The target is a MaoC-like domain-containing protein from Pseudonocardiaceae: MSAAEPADRVAAVGDELPPFTAVADPEHMKTIAALLGDPNMIHLDPNVSAALGFGERVVNQGPINLGWVHTMLVRWAGGADRVRSSRFRFRDNVFGGERVVAGGRVTAVGSGEIECEVWLDVERDGVVVRAVSGTAVVARVGRA

The starting binder is a nanobody: EVQLVESGGGLVQAGGSLRLSCVASGIDANVFFMAWYRQPPGNERDWVATIILDRIGYADSVKGRFTVSRDNAKNTLYLQMNSLEPEDTATYYCWDIILDIWGQGTLVTVSS

Predicted starting complex, target first:
Amino acid sequence: MSAAEPADRVAAVGDELPPFTAVADPEHMKTIAALLGDPNMIHLDPNVSAALGFGERVVNQGPINLGWVHTMLVRWAGGADRVRSSRFRFRDNVFGGERVVAGGRVTAVGSGEIECEVWLDVERDGVVVRAVSGTAVVARVGRA
Amino acid sequence: EVQLVESGGGLVQAGGSLRLSCVASGIDANVFFMAWYRQPPGNERDWVATIILDRIGYADSVKGRFTVSRDNAKNTLYLQMNSLEPEDTATYYCWDIILDIWGQGTLVTVSS
Repeated sequence: MSAAEPADRVAAVGDELPPFTAVADPEHMKTIAALLGDPNMIHLDPNVSAALGFGERVVNQGPINLGWVHTMLVRWAGGADRVRSSRFRFRDNVFGGERVVAGGRVTAVGSGEIECEVWLDVERDGVVVRAVSGTAVVARVGRA
Repeated sequence: EVQLVESGGGLVQAGGSLRLSCVASGIDANVFFMAWYRQPPGNERDWVATIILDRIGYADSVKGRFTVSRDNAKNTLYLQMNSLEPEDTATYYCWDIILDIWGQGTLVTVSS
């Protein structure tokens, strides 16, 4: 019953996006680290390489962390084509085995677009740590 | 449950062009975090290009000749290949970086 209803929903400022939860799989993180460390990938766009942290540990977590936030956005927006833009700030690491929660909140509603703040939180030692913060712009869903 | 299917491969003369497609299907399918790889006959898989959100990187061997793009409405990743050379002959694969899944590949043969 749940998924079809959000497609027609009228967004309002302050609305919380349905969260997305995942567990950081250490084996997938190792696979990504090996592929990003592949010499053939050293020729990635310098801005992508810096954001991914080649030569630093941050690289191994960046794409996965952003991927989880984008999964939440795609689910809420009702399609990848409705996610128009996003910007992220990396705030802390996510380590293998940790449980993460992507979340968001509507901050503005325009005639054709909805603006959100978005985040990725991790539960660490009984405390919630914000690993990613950012903003996103999505197209309004349905005719509402 | 996301699946990737490449298409658009074929036989082309040197100097020619092809456009490959990689369609992502399934619930939550998207093409925001993708890469193209290729495997020449009898060789290992080589990186071709990566697209992460709005950022794109290319291998030196293809820079200026190949262009990655996507159509989010169709959940489709594209690789436009121009000025093809015989050394571009390979099976081309798309890879979803987040889900760690590969397509089945599409064969490109560039004849001299």

Residues are numbered sequentially along each chain, not by an antibody scheme. All structures and binding outcomes here are computed predictions, not measurements.

The site centres on two helical stretches of the target, H28 to L36 and P63 to R75. A loop carrying N40, L44 and D45 lies to one side, and A80 and D81 to the other. The binder's CDR1 lies along the second stretch, CDR2 reaches toward the loop, and CDR3 meets both stretches.

## Step 1: D28E/L53D/D100T

The binder's D28 in CDR1 touches target T71 and forms a salt bridge with R75. L53 in CDR2 rests on target H70, and D100 in CDR3 on target H28. The edited design is predicted to bind worse than the start and has no reliable pose. Putting a charge in place of leucine may be costly, but the edits cannot be separated.

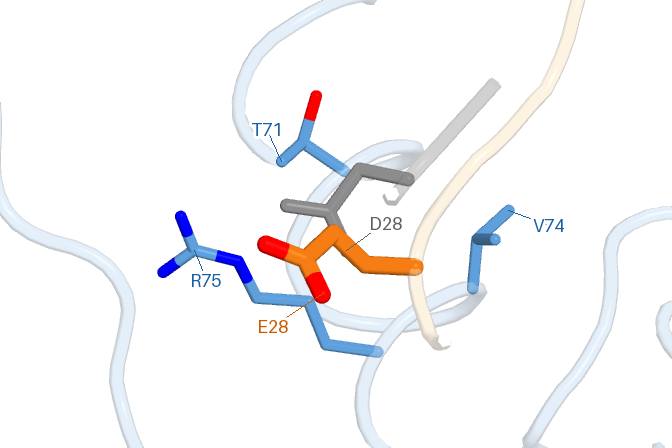
D28E near target T71, V74 and R75, with the old side chain gray, the new one orange and target residues blue. These views use one predicted model apiece and draw its polar contacts as dashes; the discussion ignores those that don't recur across predictions.

## Step 2: N30E/G57V

N30 in CDR1 grazes target V74 and A80, while G57 in CDR2 grazes target L44. This pair makes a poorer predicted binder than the start, with no dependable placement. Glutamate may suit its nonpolar neighbours badly, or the loop may need glycine's flexibility.

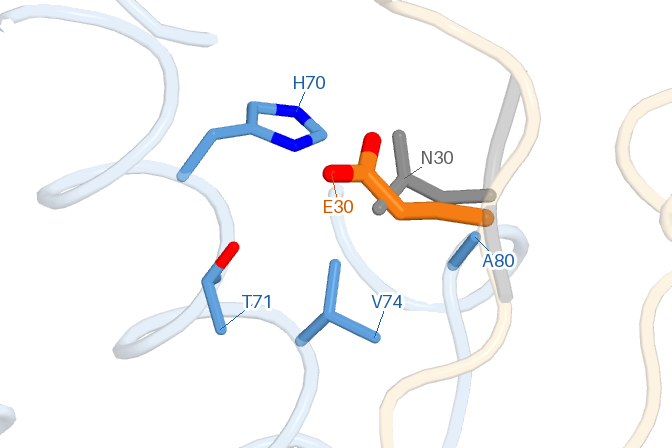
N30E beside target H70, T71, V74 and A80.

## Step 3: I98L

In CDR3, I98 lies against target P63 and G67, and its backbone hydrogen-bonds to target H28. The edit is predicted to be damaging, and the pose becomes uncertain. Leucine is the same size as isoleucine but branches farther from the backbone, so shape probably matters here.

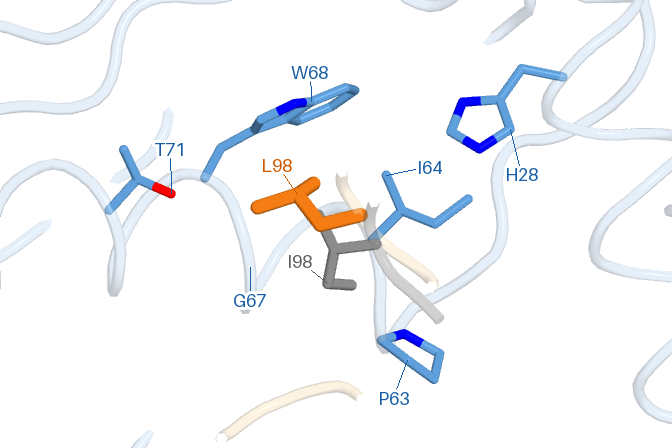
I98L among target H28, P63, I64, G67, W68 and T71.

## Step 4: L99M

L99 in CDR3 makes only glancing contact with target H28. With methionine, the design is predicted to bind better and becomes the best design so far. M99 brushes target H28 and T71, and the binder's R55 gains contact with target L44. A flexible, unbranched chain may settle more easily here, though such light contacts explain little.

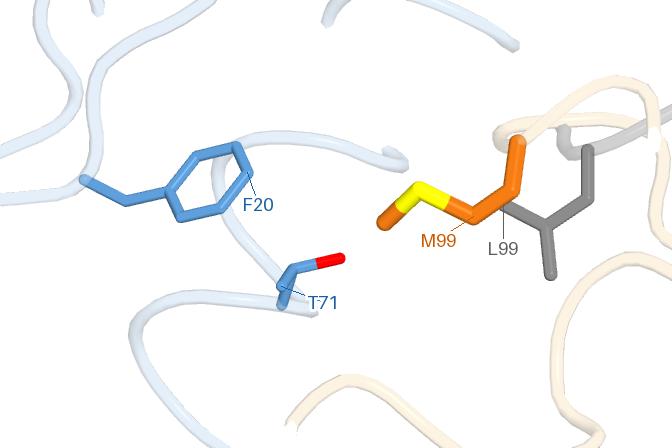
L99M with target F20 and T71.

## Step 5: R55G/I98V

R55 in CDR2 leans on target L44, and I98 on target G67. The result is a better predicted binder, so both edits join L99M. G55 has no consistent contact, V98 touches target G67 and W68, and the binder's F32 reaches target V83. Unlike leucine, valine keeps isoleucine's branch next to the backbone, which may suit this spot. Removing arginine could equally account for the gain.

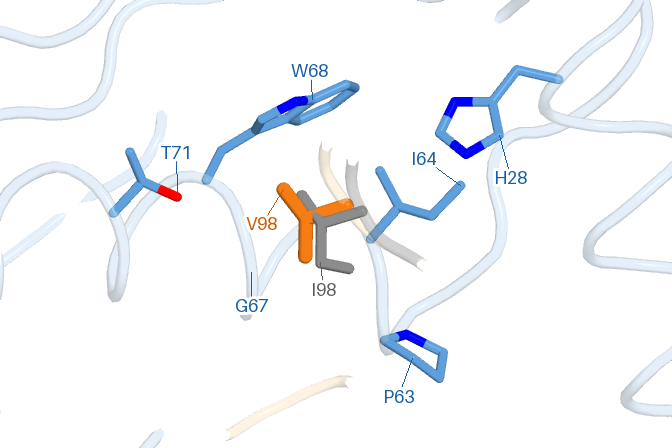
I98V among target H28, P63, I64, G67, W68 and T71.

## Step 6: D28S/F33Y

D28 still touches target T71 and pairs with R75. F33, also in CDR1, covers target P63, L66, G67 and H70. Together the edits are predicted to be advantageous, and both are kept. Y33 retains those contacts and adds a hydrogen bond to H70. S28 only skims target T71, V74 and R75, and the binder's F32 and N72 lose target V83 and A80, respectively. The salt bridge appears dispensable, although the new hydrogen bond may be compensating.

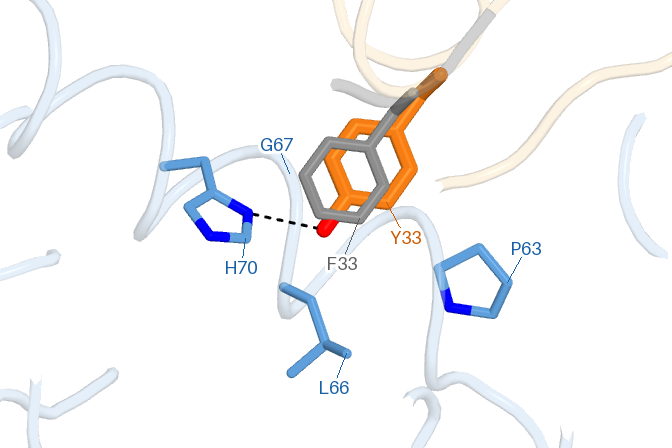
F33Y against target P63, L66, G67 and H70.

## Step 7: Y33S/I52F/L53V

Y33 spans the target helix from P63 to H70. In CDR2, I52 touches target P63 and L53 grazes H70. This combination is predicted to bind far worse than the best design so far, and no convincing pose emerges. Serine probably leaves a gap where the ring lay, and phenylalanine may crowd its neighbours.

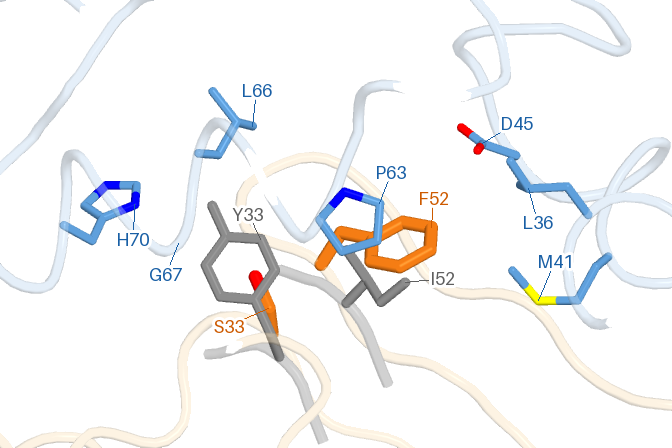
I52F and Y33S with target L36, M41, D45, P63, L66, G67 and H70.

## Step 8: S28W/I52V/L53F

S28 sits lightly by target T71, V74 and R75, I52 meets target P63, and L53 skims H70. The outcome is a far poorer predicted binder. W28 contacts target F20, T71 and R75, F53 lies on H70, and V52 trades P63 for L44. The added bulk may shift the fit, but the contacts do not explain so large a drop.

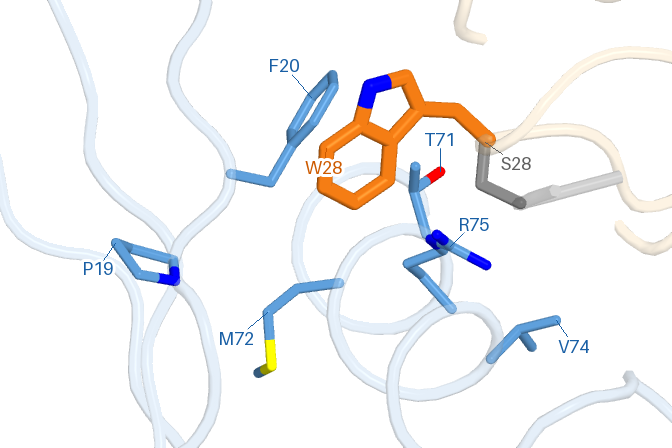
S28W near target P19, F20, T71, M72, V74 and R75.

## Step 9: F32V/D54W/I56W

F32 in CDR1 nestles against target H70, V74 and A80. In CDR2, D54 has no regular partner and I56 brushes target L44. These edits are predicted to be highly damaging, leaving the binder without a clear pose. Valine may underfill the ring's space, while the tryptophans could crowd the target loop.

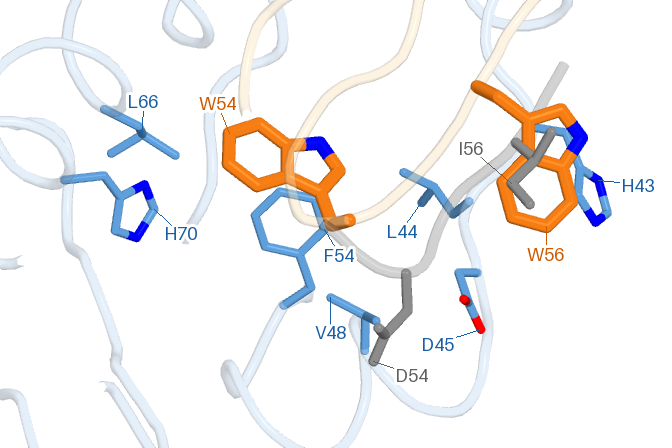
D54W and I56W with target H43, L44, D45, V48, F54, L66 and H70.

## Step 10: Y33M/I97S

Y33 covers the target helix and hydrogen-bonds to H70. I97 in CDR3 rests on target I32, with a backbone hydrogen bond to target H28. The design is predicted to bind much worse, and its placement is unresolved. Methionine lacks a flat ring and serine offers little nonpolar surface, so either could weaken the packing.

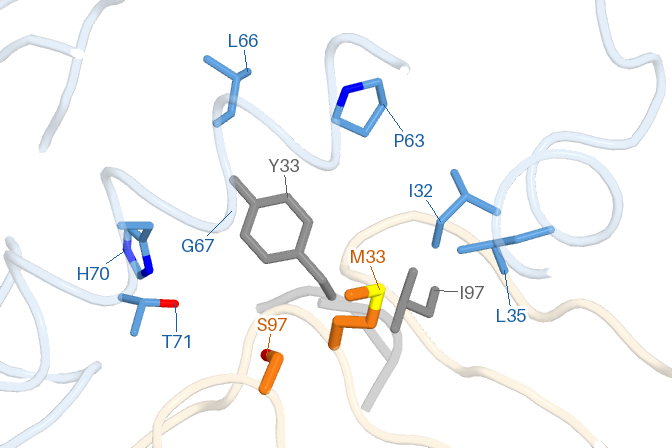
Y33M and I97S with target I32, L35, P63, L66, G67, H70 and T71.

## Step 11: I97K

Here I97, the partner of target H28 and I32, changes alone. Lysine gives a much poorer predicted binder with no trustworthy pose. It brings a long, charged chain to a nonpolar patch that probably prefers isoleucine's compact shape.

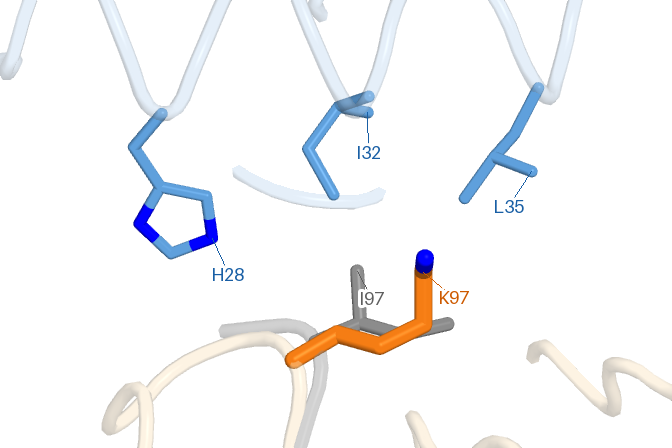
I97K beside target H28, I32 and L35.

## Step 12: Y33F/I52L/D100N

Y33 hydrogen-bonds to target H70, and I52 touches target P63. D100 rests on target H28, close to the like charge of target D25. This design is predicted to bind better and becomes the best design so far.

F33 keeps the packing without the hydrogen bond, suggesting that the ring matters more than the hydroxyl. L52 adds target V48, the binder's L53 gains target D45 and V48, and the backbone of its D54 hydrogen-bonds to D45, though F32 loses target V74. N100 stays on H28 without the charge. Closer CDR2 packing and reduced repulsion are both plausible causes.

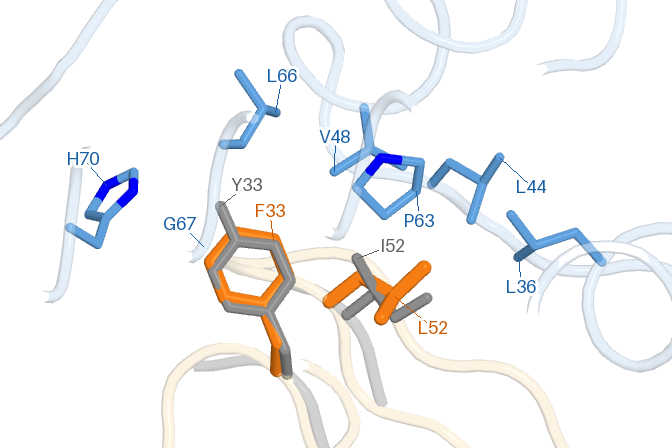
Y33F and I52L with target L36, L44, V48, P63, L66, G67 and H70.

## Step 13: F32Y/I97L/N100D

F32 contacts target H70 and A80, I97 meets target H28 and I32, and N100 touches H28. The set is predicted to be severely damaging. Y32 adds a hydrogen bond to the backbone of target A80, and L97 reaches target L35. However, D100 again sits near target D25, while the binder's N30, F33 and L52 lose target V74, H70 and V48, respectively. Repulsion and disturbed packing may outweigh the gains.

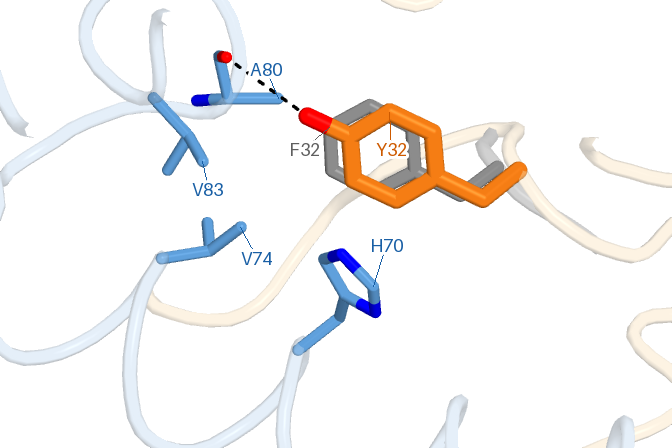
F32Y beside target H70, V74, A80 and V83.

## Step 14: N30G/D54N/N100I

N30 now lies against target V74, and N100 against target H28. D54 touches target D45 and hydrogen-bonds to it through the backbone, despite their like charges. The variant is predicted to bind far worse and lacks a reliable pose. Any relief of repulsion may be outweighed by losing the N30 side chain or making position 100 nonpolar.

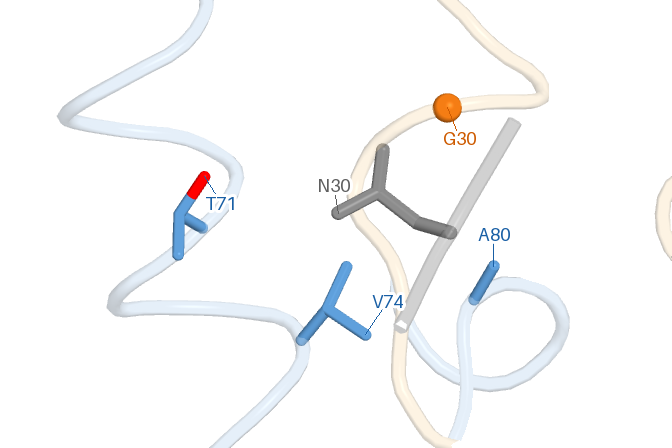
N30G near target T71, V74 and A80.

## Step 15: S28Q/G55L

S28 now hydrogen-bonds to target R75, and G55 skims target H43, L44 and D45. Enlarging both yields a far poorer predicted binder. Q28 touches target T71 and R75 without the hydrogen bond. L55 contacts target D45 and V48, while the binder's L52 loses V48 and L53 loses both. The new leucine seems to displace its neighbours.

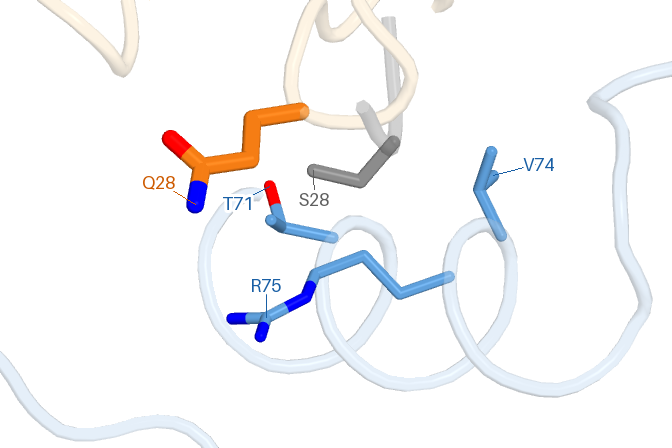
S28Q near target T71, V74 and R75.

## Step 16: D54N/Y58R/I97V

D54 lies against target D45, Y58 in CDR2 brushes target N40, and I97 meets target H28 and I32. The design is predicted to bind worse than the best design so far. V97 keeps its contacts, and the backbone of R58 hydrogen-bonds to N40. But N54 loses D45, and the binder's F33 slips off target L66, G67 and H70 toward I64. That shift is a likely cause, though it cannot be assigned to any one edit.

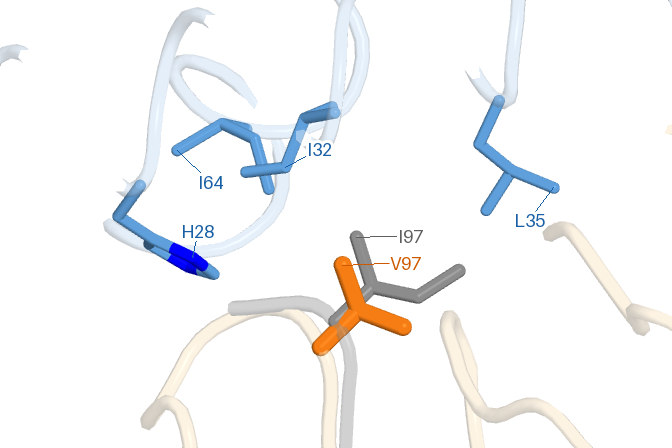
I97V with target H28, I32, L35 and I64.

## What this target wants

The best design overall comes from step 12 and carries D28S/I52L/R55G/I98V/L99M/D100N. It is predicted to bind far better than the start, with a confidently modelled interface: EVQLVESGGGLVQAGGSLRLSCVASGISANVFFMAWYRQPPGNERDWVATILLDGIGYADSVKGRFTVSRDNAKNTLYLQMNSLEPEDTATYYCWDIVMNIWGQGTLVTVSS

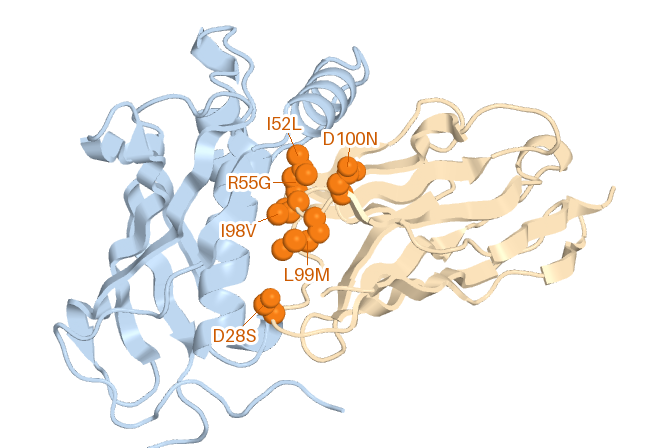
The final complex, with the target pale blue, the binder pale orange and side chains that differ from the start as orange spheres.

The predictions favor aromatic rings at binder positions 32 and 33: F32 against target H70 and A80, and F33 along the helix from P63 to H70. In CDR3, they favor isoleucine at 97 against target I32, with its backbone bonded to H28. They also favor valine or isoleucine at 98 over target G67, and methionine at 99 near T71.

The remaining preferences are less certain because they come from combined edits. Serine suits binder position 28 beside target R75, and neutral, polar asparagine suits 100 near target D25. In CDR2, leucines at 52 and 53 cover target V48, with glycine at 55 apparently leaving them room. N30 and D54 are best retained.

Avoid lysine at binder position 97 and leucine at 98, each predicted to be damaging alone. Be wary of removing either CDR1 ring, or of adding bulk at 28 or in CDR2. An added contact or hydrogen bond does not by itself make a better predicted binder, especially when established packing is lost.